# A nanobody against ADP-ribosyl-(dinitrogen reductase) hydrolase

Target, ADP-ribosyl-(dinitrogen reductase) hydrolase from Psychrobacter: MIDEHPITKKLVISEKIADKLKLKPGHQVSKTEIAQCFGNNNNTFLIDKRDRHASTPPTKWFVGETDAGRLIKVCFIEYKGLFYIRTAYEANETEIRIFNRNS

Starting nanobody, numbered sequentially along its chain: QVQLVESGGGVVQAGGSLRLSCAASGSTSNIKRMAWYRQAPGNVRRLVAAIRWDRGTTNYEDSVRGRFTISRDNAENTVSLQMNSLKPEDTAIYYCNVQVRVAGRRVPEPSWGQGTQVTVSS

Here is the predicted structure of the unmutated complex.
Amino acid sequence: MIDEHPITKKLVISEKIADKLKLKPGHQVSKTEIAQCFGNNNNTFLIDKRDRHASTPPTKWFVGETDAGRLIKVCFIEYKGLFYIRTAYEANETEIRIFNRNS
Amino acid sequence: QVQLVESGGGVVQAGGSLRLSCAASGSTSNIKRMAWYRQAPGNVRRLVAAIRWDRGTTNYEDSVRGRFTISRDNAENTVSLQMNSLKPEDTAIYYCNVQVRVAGRRVPEPSWGQGTQVTVSS
Repeated sequence: MIDEHPITKKLVISEKIADKLKLKPGHQVSKTEIAQCFGNNNNTFLIDKRDRHASTPPTKWFVGETDAGRLIKVCFIEYKGLFYIRTAYEANETEIRIFNRNS
Repeated sequence: QVQLVESGGGVVQAGGSLRLSCAASGSTSNIKRMAWYRQAPGNVRRLVAAIRWDRGTTNYEDSVRGRFTISRDNAENTVSLQMNSLKPEDTAIYYCNVQVRVAGRRVPEPSWGQGTQVTVSS
């Protein structure tokens, strides 16, 4: 049995999203790594402006750090205390700079 | 600014070995992590191996585990990648990466080398 980070109980990853994270090039990020990113973050999230009018509640994102030092962009919807993961992948330099500048 | 100088790439037959080296200079007082990434044609750049600067903890992509070894020289701010038992699928441009912690920033900011070509012929 793997010890779960407390935030893991709040993560919702559908089978469709889990398959994307396994199969899509550049998106190999595990649920454990996503939980680490949330746990290592100081509750700092940005609104995804591209998606602002397309969803209610809005899509939020951040750049988090895994325990191994990977820098992951995580996109999610927060609803009724749960985090519904939309995507996760290694952040590029532009995304890192935007996150640092706006947070 | 951090500048990265890579060396050691080349052409080698399958089963052979190469050693890559990368030295960091400039604003290097707070290096957190150095790493090697690679990018094959038509693919995204992917992590190959990383080493934490303070503790020396390593991380490897599954396909290179047991064949590649990352090591550091903290005094020279240099990271190396020993690549053994090379396969044609290891052919790629290899990029050195450094993460430096900057005061007041939430996430360390990376700097990248220019890349060095590794070609493994069958």

Every structure and binding outcome described here is a computed prediction, not a measurement.

## CDR1 and the CDR3 loop

Q: In the starting binder, R33 lies against target G69, and P110 against target I96. Does R33Y/P110G favour or disfavour binding?

A: It is predicted to disfavour binding strongly. The variant cannot be placed reliably on the target, so the starting design remains the parent, on which the next step builds. Glycine may loosen CDR3, or tyrosine may fit poorly in CDR1, but their effects cannot be separated.

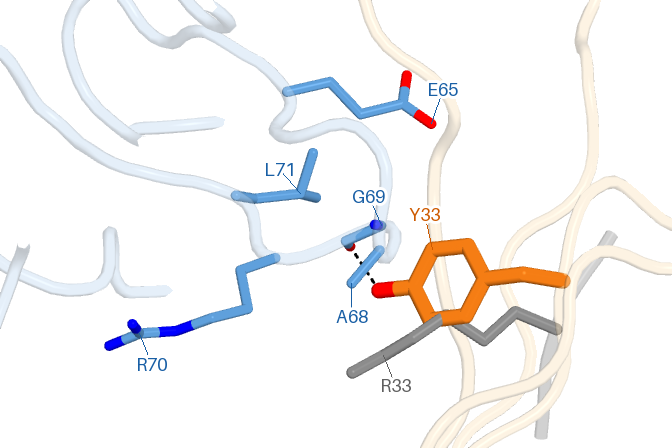
R33Y, with the old side chain in gray, the new one in orange, and target residues including A68, G69 and L71 in blue. These views use one predicted model apiece and draw its polar contacts as dashes; the description keeps to bonds found in a majority of the models.

Q: P110L alone replaces the proline touching I96, on a target helix. Is binding up, down or flat?

A: Up, as modelled, and this variant becomes the parent. Leucine keeps the contact with target I96 and reaches L71 on a strand, while binder V107 also gains contact with I96. The longer side chain probably covers this hydrophobic patch more fully.

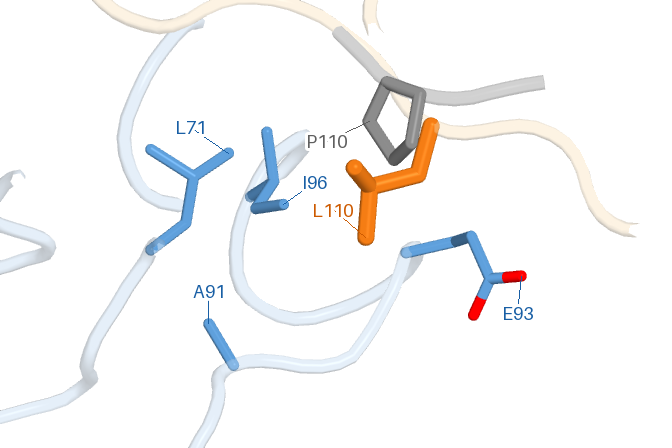
P110L beside target L71, E93 and I96.

Q: Binder R106 hydrogen-bonds to target T44, rests against T44 and F99, and bonds to N100 through its own backbone. Binder P108 only grazes target L71 and I96. What is the verdict on R106I/P108V?

A: Highly detrimental in the prediction, with no dependable bound arrangement. Isoleucine cannot make arginine's side-chain hydrogen bond, and losing proline may relax the loop. Either change, or both, could be responsible.

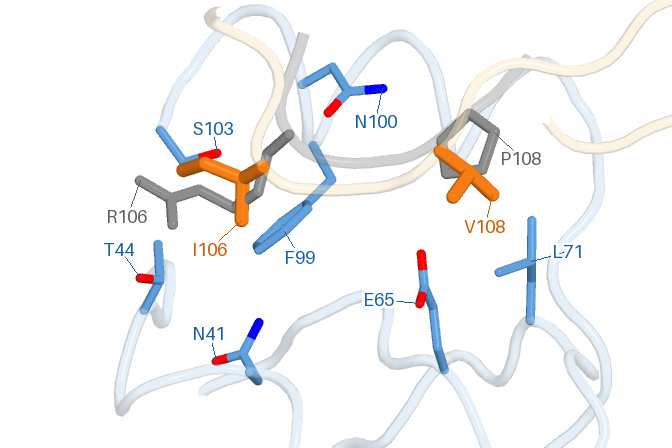
R106I/P108V with target T44, L71, F99 and N100.

Q: Binder L110 sits against target L71 and I96. Is the L110F variant expected to keep, gain or lose binding?

A: It is likely to lose binding, so leucine stays. The ring retains those contacts and adds target N92 and E93, but binder framework residue Y37 loses its hydrogen bond and packing with target E90. Accommodating the ring may shift the binder, at a cost elsewhere in the interface.

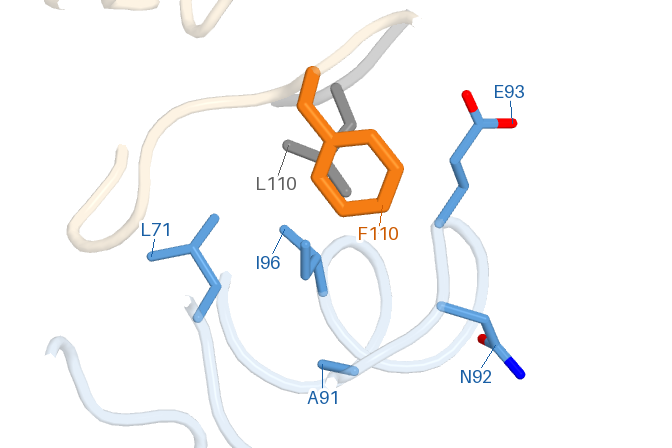
L110F among target L71, N92, E93 and I96.

Q: Binder T28, in CDR1, has no lasting contact with the target, while L110 meets target L71 and I96. Does T28V/L110I favour or disfavour binding?

A: It favours predicted binding, and both changes pass into the parent. V28 likewise finds no steady partner, while I110 lies against target E93 and I96. Isoleucine's branching may suit the helix surface, although an indirect contribution from V28 cannot be excluded.

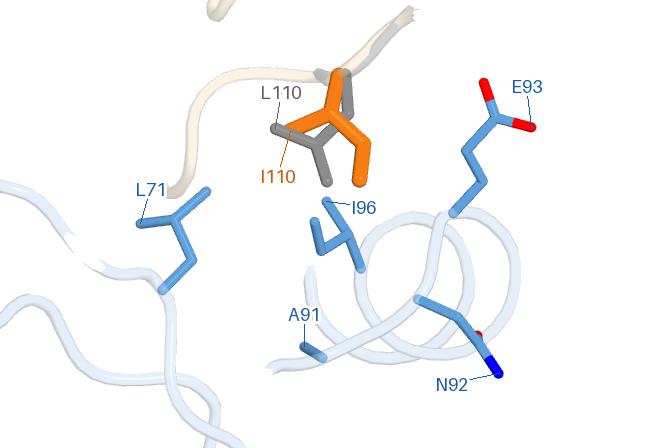
L110I with target L71, E93 and I96.

Q: In this parent, R33 touches target G69 and hydrogen-bonds to the backbone of target A68. Up, down or flat after R33K?

A: Computed binding goes down. Lysine keeps the hydrogen bond but leaves G69, and binder V107 loses contact with target I96. Since the charge is unchanged, arginine's reach or flat end group probably matters against this target loop.

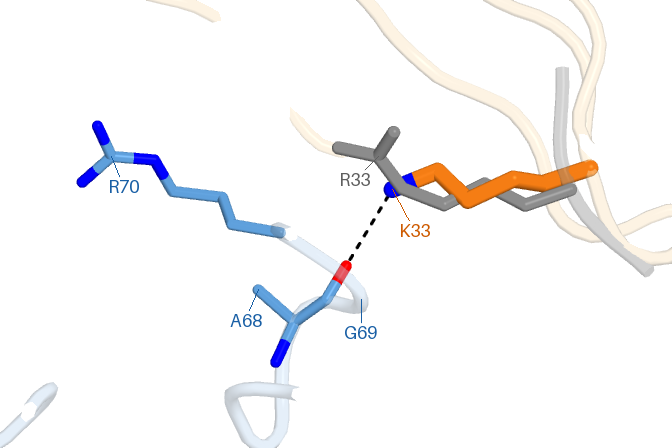
R33K next to target A68, G69 and R70.

## Positions 107 and 110, beside the target helix

Q: Binder V107 nestles among target V63, L71, I96 and F99, with its backbone hydrogen-bonded to N100. What is the verdict on V107S?

A: Detrimental, by prediction. Serine preserves the backbone bond but packs only with F99, and binder Y37 loses its hydrogen bond to target E90. A small polar side chain seems a poor match for this hydrophobic cluster.

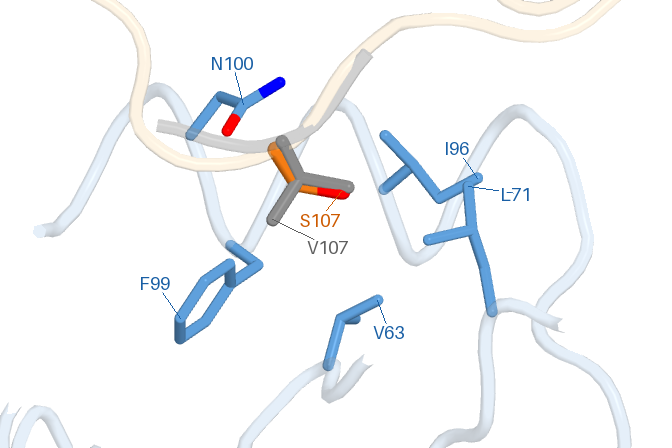
V107S amid target V63, L71, I96 and F99.

Q: Binder V107 occupies that same cluster, and I110 touches target E93 and I96. Should V107T/I110Y keep, gain or lose binding?

A: It is likely to lose a great deal. No trustworthy bound structure emerges, so contacts cannot show whether the added polarity at 107 or the bulk at 110 is to blame.

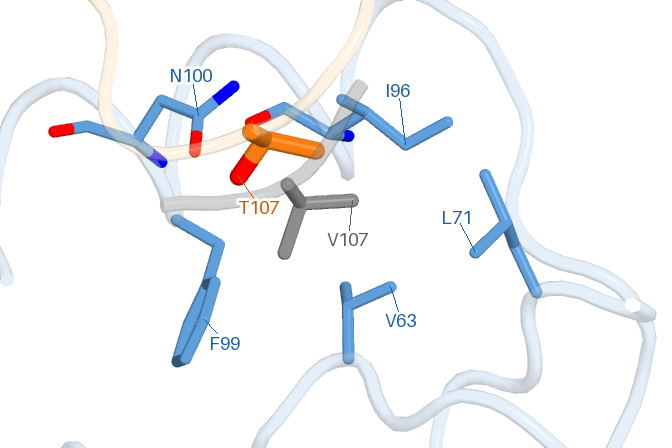
V107T, with the variant laid onto the parent's pose, near target V63, L71, I96 and F99.

Q: Does I110Y alone, replacing the isoleucine against target E93 and I96, favour or disfavour binding?

A: It strongly disfavours modelled binding. Tyrosine contacts target L71 and I96 but gives up E93, a shift that hardly explains so large a loss. Taken with L110F, it suggests that aromatic rings fit poorly here.

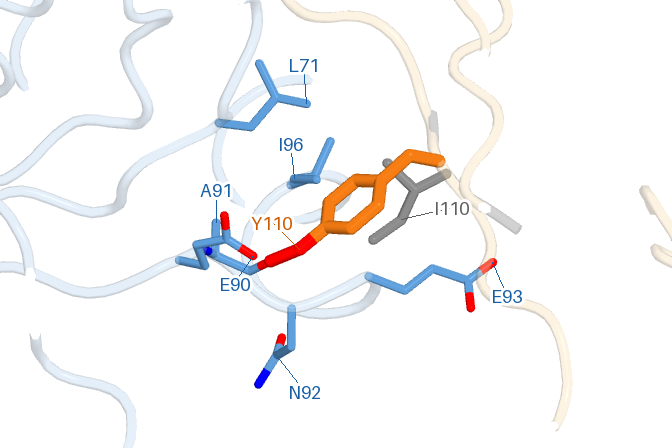
I110Y beside target L71, E93 and I96.

Q: V107T alone puts a hydroxyl on the side chain facing target V63, L71, I96 and F99. Is binding up, down or flat?

A: Down in the prediction, so the parent keeps valine. Threonine holds on to L71, I96 and the backbone bond to target N100, but loses V63 and F99. Binder R106 also parts from F99. Threonine is close to valine in size, which points to polarity as the problem.

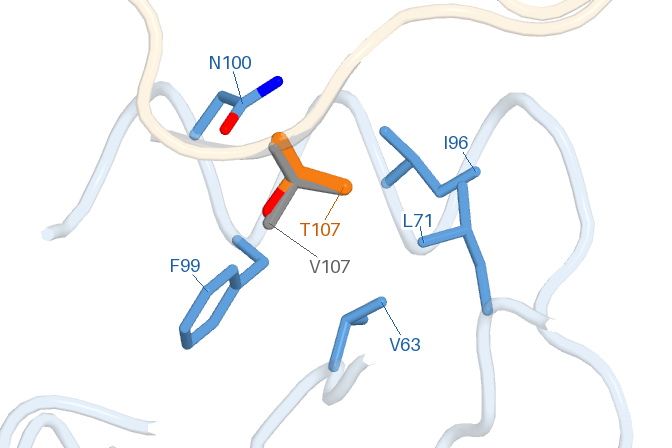
V107T with target V63, L71, I96, F99 and N100.

## The basic side chains of CDR1 and CDR3

Q: Binder K32, in CDR1, forms a salt bridge with E65 on a target strand. What is the verdict on K32N?

A: Beneficial, as computed, and the change joins the parent. Asparagine hydrogen-bonds to E65, and binder R101 now makes a salt bridge there. Binder R52 gains a bond to the target's D67 backbone and contact with G69, although binder V107 loses target I96. The shorter, neutral residue may give the arginines room to engage.

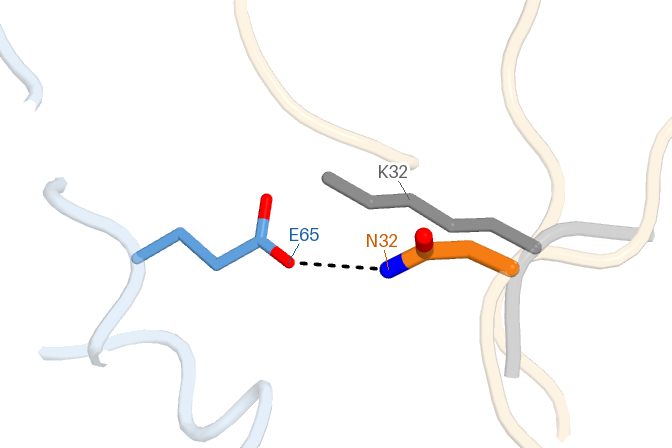
K32N facing target E65.

Q: Binder R105, in CDR3, leans on target N100. Would R105T be expected to keep, gain or lose binding?

A: It is likely to keep it about level, and the parent is unchanged. Threonine also touches N100, and binder W112 gains packing against target E93. The contact at 105 apparently needs neither arginine's length nor its charge.

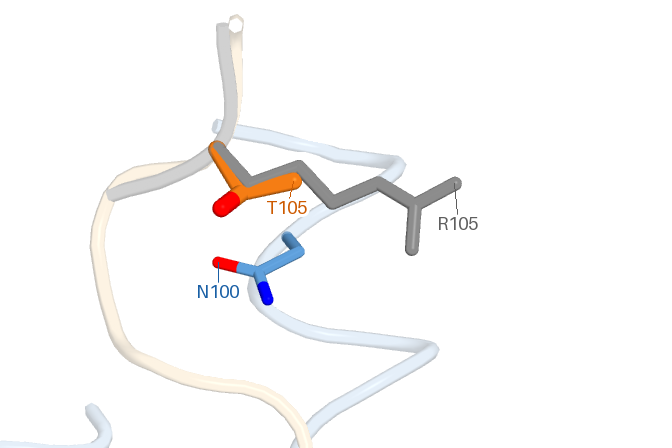
R105T next to target N100.

Q: Binder R101 pairs with the charge of target E65, and I110 rests on target E93 and I96. Does R101A/I110N favour or disfavour binding?

A: It is predicted to disfavour binding heavily. Alanine makes no stable contact, and asparagine merely brushes target L71, E93 and I96. Binder N32 also loses its bond to E65, amid other gains and losses. Removing a salt bridge and weakening hydrophobic packing could both contribute, in unknown shares.

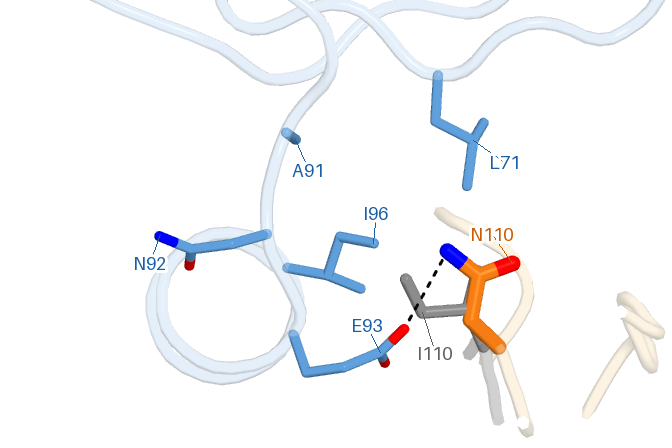
I110N near target L71, E93 and I96.

Q: Binder R33 contacts target G69, and I110 contacts target E93 and I96. Up, down or flat after R33T/I110L?

A: Predicted binding is down, and neither change is kept. Leucine covers target L71, E93 and I96, but threonine scarcely reaches A68 and G69. Elsewhere, binder V107 and W112 gain packing, R52 loses some, and R106 and E109 lose hydrogen bonds to target S103 and N100, respectively. Shortening residue 33 is a plausible cause, given R33K, but leucine may share the blame.

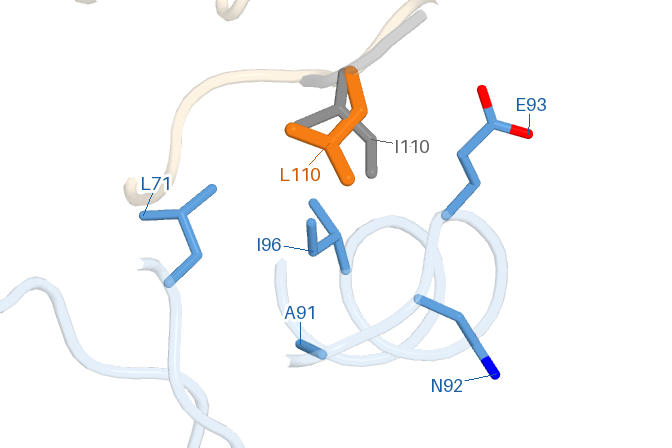
I110L alongside target L71, E93 and I96.

## Position 52 in CDR2

Q: Binder R52 forms a salt bridge with target E65, bonds to the D67 backbone and lies over A68 and G69. What is the verdict on R52Y?

A: Severely detrimental, as modelled. Tyrosine touches A68 and G69 and hydrogen-bonds to their backbones, but binder N32 loses its bond to E65 and binder R33 leaves G69. The rigid ring may make its own contacts at its neighbours' expense.

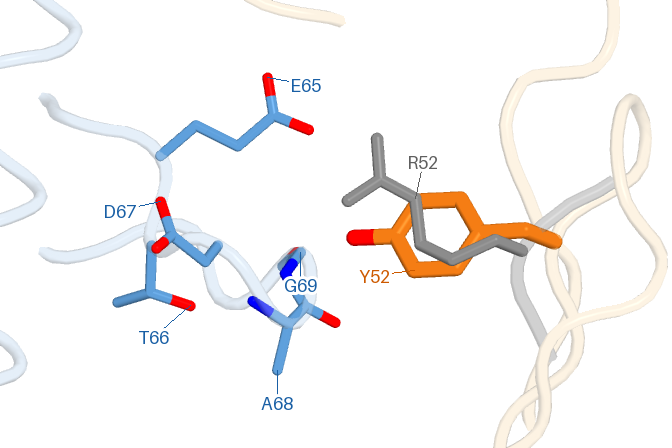
R52Y with target E65, D67, A68 and G69.

Q: R52Q replaces the same arginine, which spans target E65, D67, A68 and G69. Is this variant expected to keep, gain or lose binding?

A: It is likely to keep roughly the same binding, and the parent retains arginine. Glutamine preserves the D67 backbone bond and the A68 contact, without the salt bridge or G69. A flexible hydrogen-bond donor appears to be enough here.

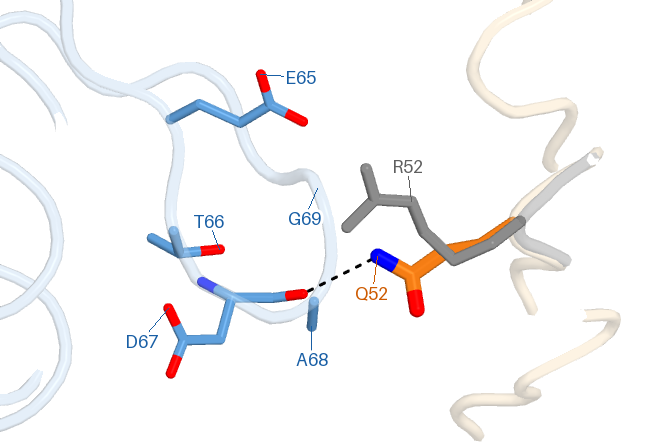
R52Q with target E65, D67, A68 and G69.

## The whole interface

The best design carries T28V/K32N/P110I and is predicted to bind far better than the start, with a confidently modelled interface.

Its sequence: QVQLVESGGGVVQAGGSLRLSCAASGSVSNINRMAWYRQAPGNVRRLVAAIRWDRGTTNYEDSVRGRFTISRDNAENTVSLQMNSLKPEDTAIYYCNVQVRVAGRRVPEISWGQGTQVTVSS

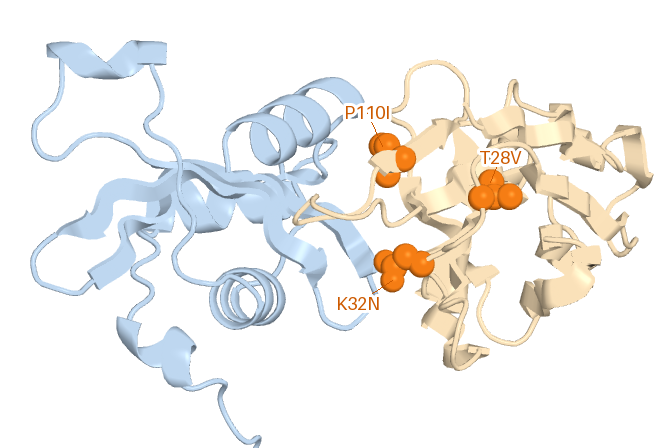
The final complex, with the target in pale blue, the binder in pale orange and side chains that differ from the start as orange spheres.

The predictions favour aliphatic CDR3 side chains on the hydrophobic surface formed by target V63, L71, I96 and F99: valine at binder position 107, and isoleucine or leucine at 110. Binder R106 and P108 seem worth keeping, though they are only tested together, whereas 105 tolerates threonine. Hydrogen bonds from binder Y37, Q99 and E109 to target E90, G69 and N100, respectively, surround this patch but are not tested directly.

Around target E65 and the loop after it, the predictions favour a polar network on the binder: asparagine over lysine at 32, arginine at 33, arginine or glutamine at 52, and possibly arginine at 101. They argue against aromatic rings at 52 and 110, hydroxyl side chains at 107, and shortening residue 33. New local contacts do not assure better predicted binding when others are lost nearby.